Scientist: The target is an HTH luxR-type domain-containing protein from Actinomycetes, possibly just one domain of it.

Target sequence: MPRILRSHTGPRTEARPSVLTAQELQIAGLASRGLSNKQIGERLNLSHRTVSTHLYKIFPKLGIASRTELRAALDAGGPPSDGAGRDIS

Starting minibinder: SPAEFLRVFKRAKRLIKKFARRIVEELGNEEAAELILEDEELPEEIAEVKEGEMSFERLMRMSRIQYEDLFESERQVERFLELYREFVEEVLQ

How does the binder sit?

Colleague: Its fourth helix lays Met62 and Ile65 against the target surface around Ser52 and Tyr56, while Asp69 pairs with target Arg67. Binder Asp39, Glu41 and Glu45 form salt bridges with target Arg49, and Leu35 rests on target His48. All structures and outcomes here are computed, not measured.

Scientist: Binder Gln66 touches target Ser52 and makes a backbone hydrogen bond with Asn37. What would you expect Q66S to do to binding?

Colleague: Probably nothing, so the starting design remains our reference, the best so far. Serine trades those contacts for a hydrogen bond to target Ser52, perhaps an even exchange.

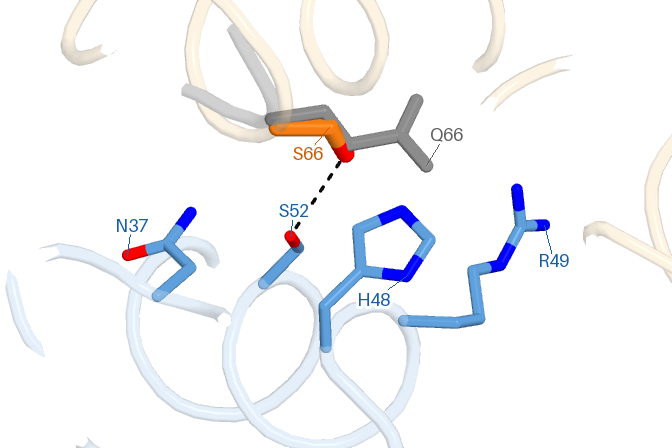
Q66S near target Asn37, His48, Arg49 and Ser52, with the old side chain gray, the new orange and target residues blue. Each close-up shows one of several predicted models, with close polar atoms joined by dashes; the text counts only contacts that most of the models share.

Scientist: Binder Glu45 pairs with target Arg49. Is predicted binding up, down or flat after E45D?

Colleague: Down. The shorter aspartate keeps the salt bridge, so the contacts don't explain the loss.

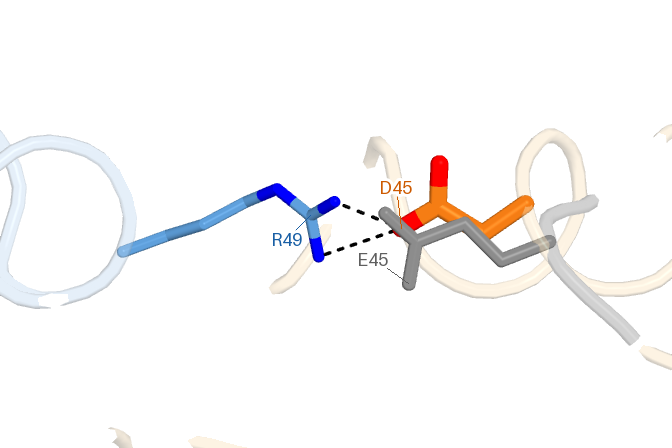
E45D beside target Arg49.

Scientist: Binder Asp39 and Glu41 also pair with that arginine, and Ile65 lies against target Ser52, Leu55, Tyr56 and Phe59. How would you classify binding after D39S+E41R+I65E?

Colleague: Greatly decreased, by prediction, with no reliable placement of the binder. Two acids leave Arg49, a like charge arrives, and glutamate faces a largely nonpolar patch. Any of these could be responsible.

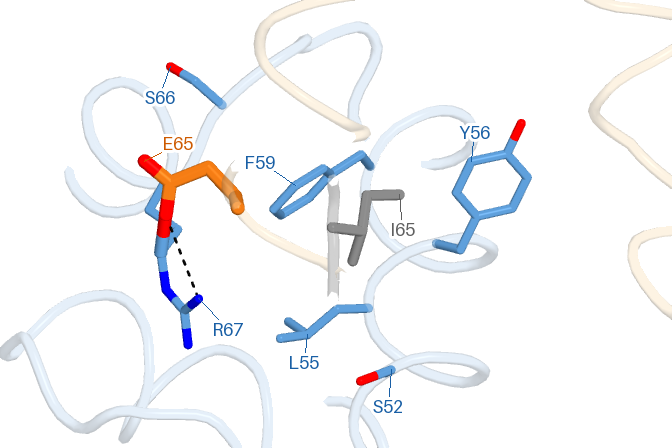
I65E with target Ser52, Leu55, Tyr56, Phe59, Ser66 and Arg67.

Scientist: Binder Met54 has no stable target contact, Arg61 leans on target Tyr56, and Ile65 covers that nonpolar patch. What consequence does M54L+R61F+I65V have?

Colleague: Essentially none for predicted binding, so the reference stays. Leu54 makes no lasting contact, Val65 keeps isoleucine's partners, and Phe61 spreads over target Tyr56, Phe59, Pro60 and Ala65. Binder Glu68 also reaches target Ser66. The mutations may offset one another.

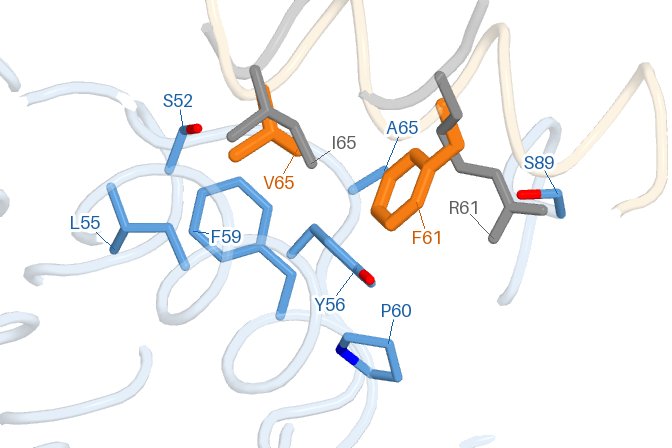
I65V and R61F with target Leu55, Tyr56, Phe59, Pro60 and Ala65.

Scientist: Binder Glu31 grazes target Lys38, Leu35 meets target His48, and Ile65 occupies the patch. Would E31K+L35S+I65H raise or lower predicted binding?

Colleague: Lower it greatly, most likely, and the bound arrangement becomes uncertain. Making two hydrophobic contacts polar could hurt, as could bringing lysine near lysine, but this design can't separate them.

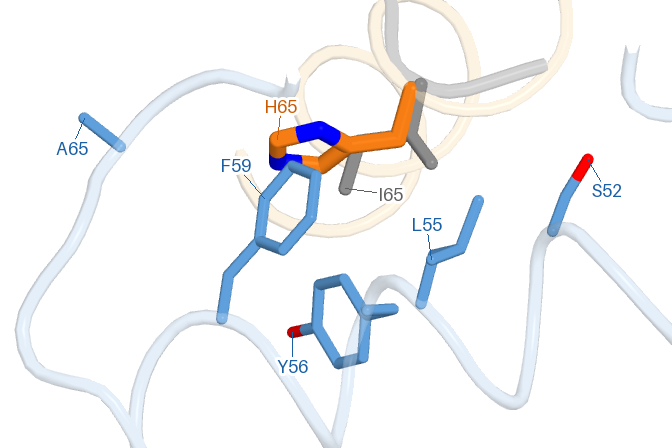
I65H, overlaid on the earlier design's pose, with target Ser52, Leu55, Tyr56 and Phe59.

Scientist: Binder Met62 lies against target Ser52, Thr53 and Tyr56. Is the M62N design expected to bind more tightly than the reference?

Colleague: No, predicted binding is far weaker, and no dependable pose emerges. Asparagine is probably too short and polar to cover that surface.

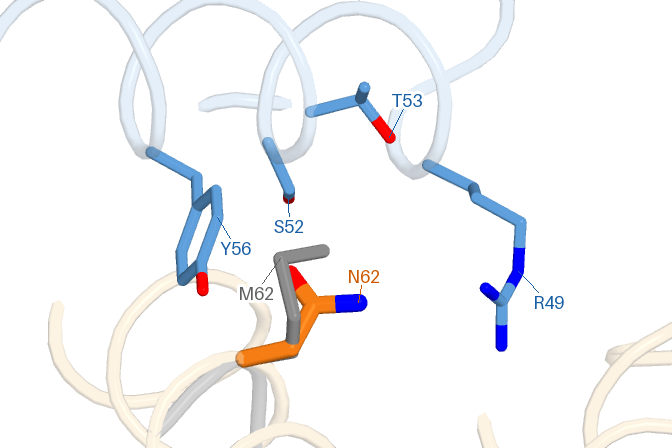
M62N, overlaid on the earlier design's pose, with target Arg49, Ser52, Thr53 and Tyr56.

Scientist: Binder Asp39 and Glu45 bridge to target Arg49, and Glu68 touches target Arg67. What would you expect from D39N+E45R+E68Y?

Colleague: Much weaker binding is predicted. The placement is too uncertain to assign contacts. Neutralizing one acid and reversing another plausibly spoils the attraction to Arg49, though the tyrosine may contribute.

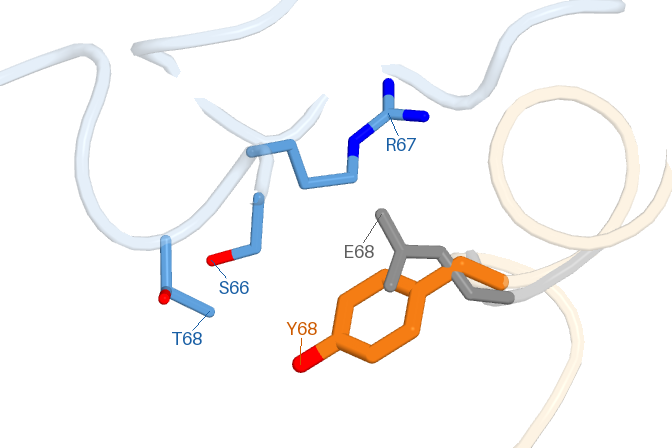
E68Y, overlaid on the earlier design's pose, with target Ser66, Arg67 and Thr68.

Scientist: Binder Leu35 rests on target His48. Up, down or flat after L35V?

Colleague: Sharply down, in the prediction, with no convincing pose. Valine is still hydrophobic, so its shorter reach or poorer fit in a helix may be the cause.

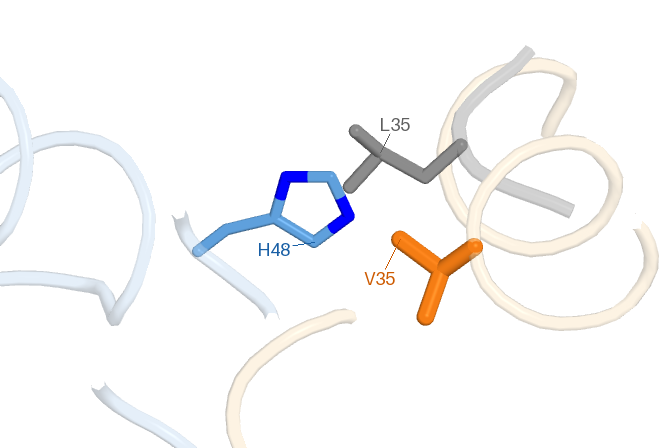
L35V beside target His48.

Scientist: Back to binder Met62, on target Ser52, Thr53 and Tyr56. Is modelled binding increased, decreased or unchanged by M62F?

Colleague: Greatly increased, as computed, and this design becomes the reference. Phe62 keeps those partners and adds target Arg49, while binder Gln66 gains a backbone hydrogen bond with target His48. The broad, rigid ring probably fills the site more completely.

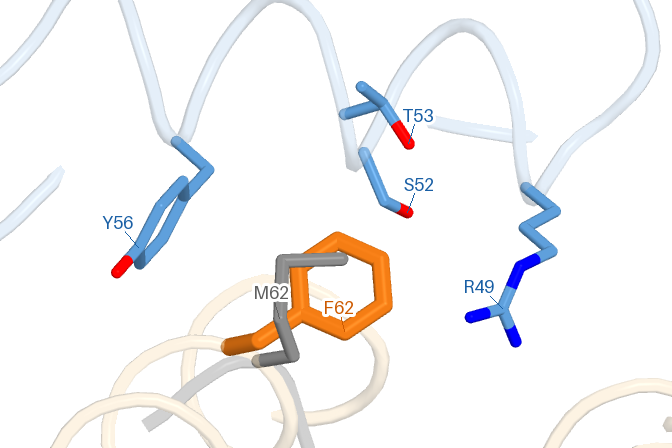
M62F with target Arg49, Ser52, Thr53 and Tyr56.

Scientist: Binder Arg61 now both touches and hydrogen-bonds to target Tyr56. What does R61L do to binding?

Colleague: Modelled binding becomes weaker. Leucine still touches the tyrosine but cannot hydrogen-bond to it, which may outweigh the backbone bond that binder Gln66 regains with target Asn37.

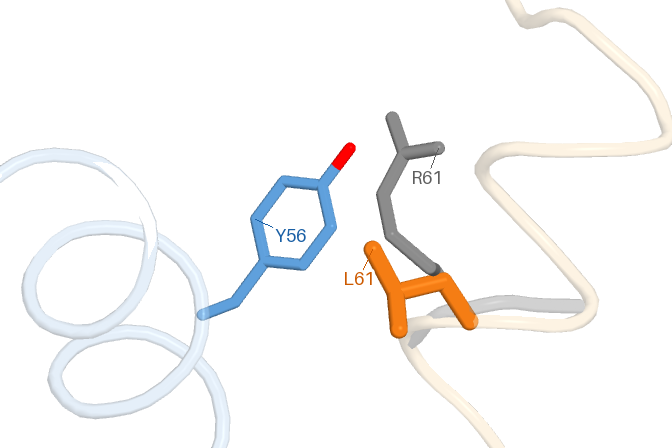
R61L beside target Tyr56.

Scientist: Binder Glu31 skims target Lys38, while Asp39 pairs with target Arg49 and Leu42 just brushes it. Would E31T+D39T+L42Y be expected to raise or lower binding?

Colleague: Most likely lower it, by a lot. Thr31 and Tyr42 hold no steady contact, Thr39 scarcely reaches Arg49, and binder Gln66 loses its bond with target His48. The missing salt bridge is a plausible cause, though it isn't isolated.

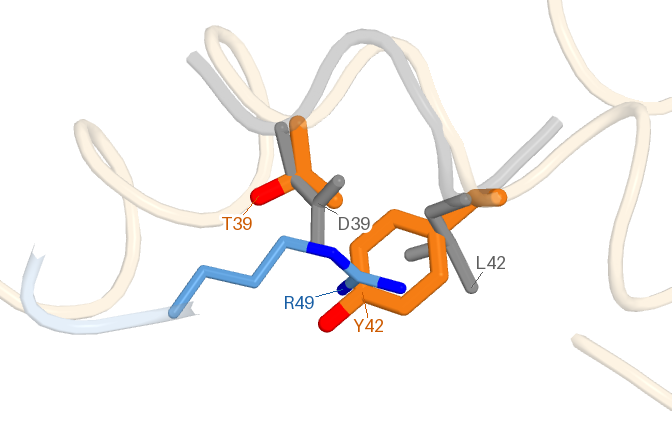
D39T and L42Y near target Arg49.

Scientist: L35F enlarges the binder leucine on target His48. Is that design expected to bind more tightly?

Colleague: No, it is predicted to bind more weakly, although the ring touches both target His48 and Lys38. Since valine also loses, the site may suit leucine's particular shape.

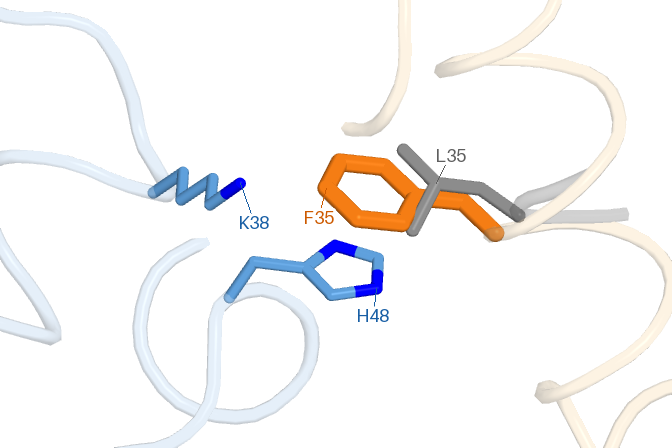
L35F with target Lys38 and His48.

Scientist: Binder Met54 sits in a loop without a regular target partner. What, if anything, would you expect M54L alone to do?

Colleague: It is predicted to strengthen binding, and it joins M62F in the reference. Leu54 has no regular partner either, and binder Arg58 loses a hydrogen bond to target Tyr56, so the contacts leave the gain unexplained.

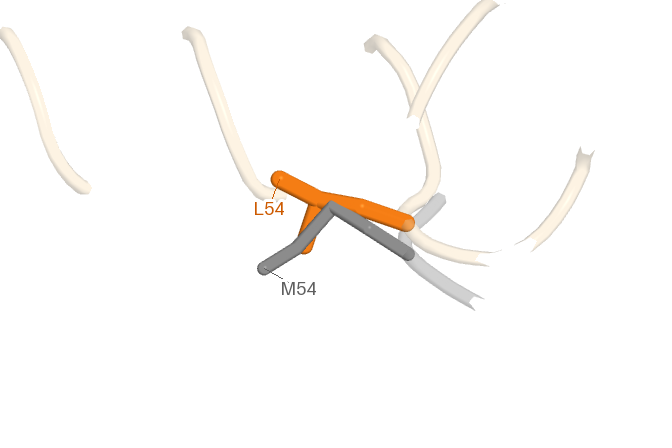
M54L, with no target residue close enough to draw.

Scientist: Binder Phe62 covers target Arg49, Ser52, Thr53 and Tyr56. Up, down or flat on reverting it with F62M?

Colleague: Far down, by prediction. Methionine keeps only Tyr56. Binder Arg58 settles against that tyrosine too, but binder Glu68 and Asp69 lose contacts with target Arg67, suggesting that the ring helps seat the whole helix.

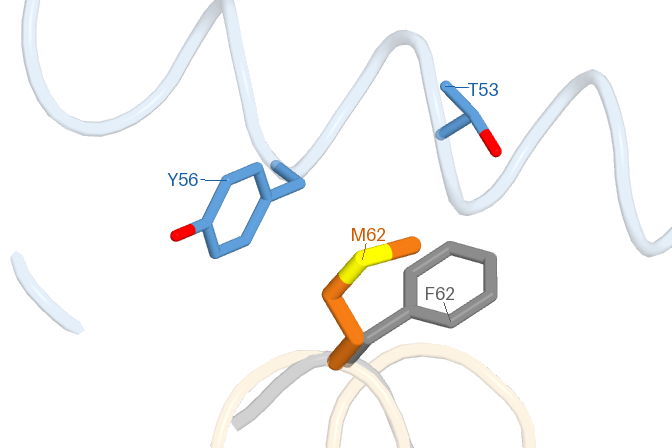
F62M with target Thr53 and Tyr56, the old binder overlaid on the new pose.

Scientist: Binder Glu41 pairs with target Arg49, Arg58 grazes target Tyr56, and Ile65 sits on the nonpolar patch. How would you classify E41S+R58Y+I65M?

Colleague: Predicted binding is greatly decreased. Ser41 touches Arg49 without a salt bridge, Tyr58 lies against Tyr56, and Met65 keeps isoleucine's partners. Binder Glu68 loses its hydrogen bond to target Arg67's backbone. The lost charge or methionine's flexibility could be to blame.

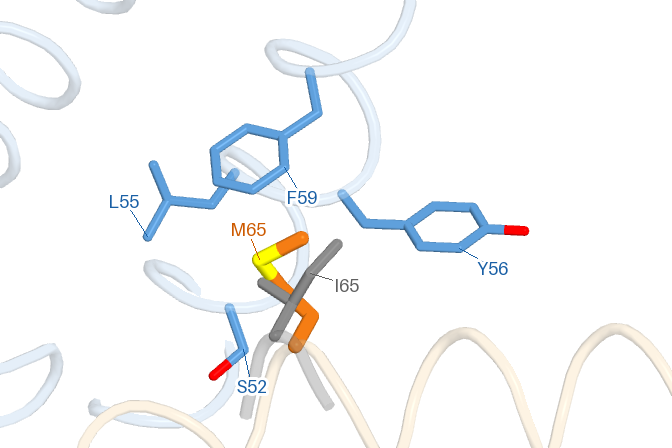
I65M with target Ser52, Leu55, Tyr56 and Phe59.

Scientist: Binder Glu45 bridges to target Arg49, Arg61 hydrogen-bonds to target Tyr56, and Ile65 holds the patch. What consequence does E45D+R61F+I65V have?

Colleague: Computed binding becomes stronger, making this the reference. Asp45 pairs with target Arg3 as well as Arg49, Phe61 covers target Tyr56, Phe59, Pro60 and Ala65, and Val65 retains the patch. Binder Tyr67 meets target His48, and binder Glu68 touches and hydrogen-bonds to target Ser66.

The wider interface may explain the gain, but no single mutation earns the credit. On the starting design, E45D lost ground and the other two, alongside M54L, changed little, so context seems to matter.

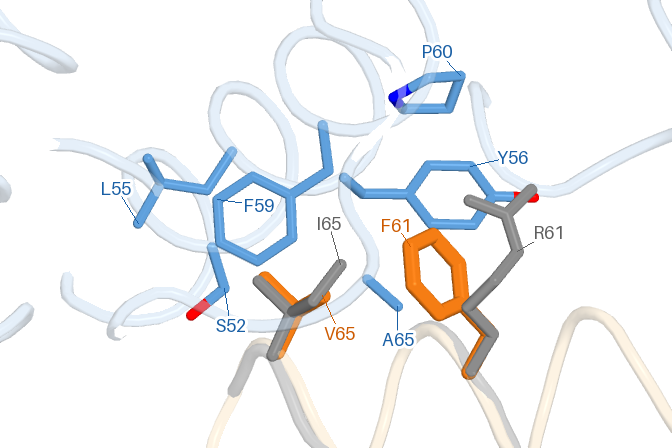
I65V and R61F with target Leu55, Tyr56, Phe59, Pro60 and Ala65, the old binder overlaid on the new pose.

Scientist: Which design is best overall?

Colleague: That one, carrying E45D+M54L+R61F+M62F+I65V. It is predicted to bind far better than the start, with a confidently modelled interface.

Final sequence: SPAEFLRVFKRAKRLIKKFARRIVEELGNEEAAELILEDEELPEDIAEVKEGELSFERLMFFSRVQYEDLFESERQVERFLELYREFVEEVLQ

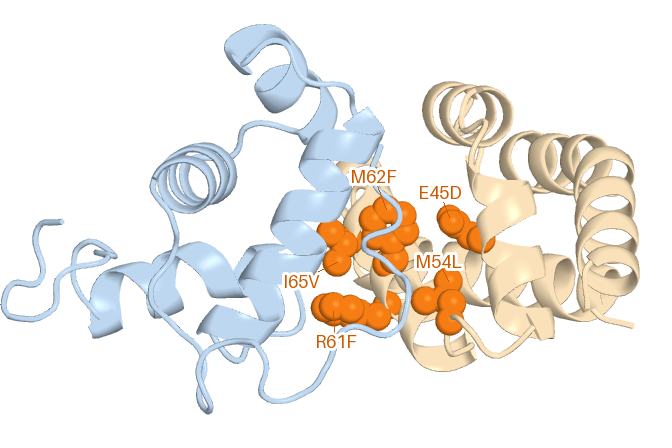
The final complex, with the target pale blue, the binder pale orange and side chains that differ from the start as orange spheres.

Scientist: So what does this target want from a binder?

Colleague: The predictions favor a hydrophobic helix face against target Ser52, Leu55, Tyr56 and Phe59. Phenylalanine at binder position 62 has the clearest support. Isoleucine or valine suits 65, and phenylalanine at 61 works in the final combination. Leucine is preferred at 35, against target His48, and at 54, which touches target Leu5 in the final model.

Around that core, they favor acids facing arginines: binder positions 39, 41 and 45 around target Arg49, and Asp69 at target Arg67. In the final model, binder Glu44 and Glu48 also pair with target Arg3, and Glu48 with target Arg6.

They disfavor asparagine or methionine at 62, valine or phenylalanine at 35, and leucine in place of arginine at 61. Removing acids around Arg49 or making 65 polar also looks costly, although that evidence comes only from combined mutations.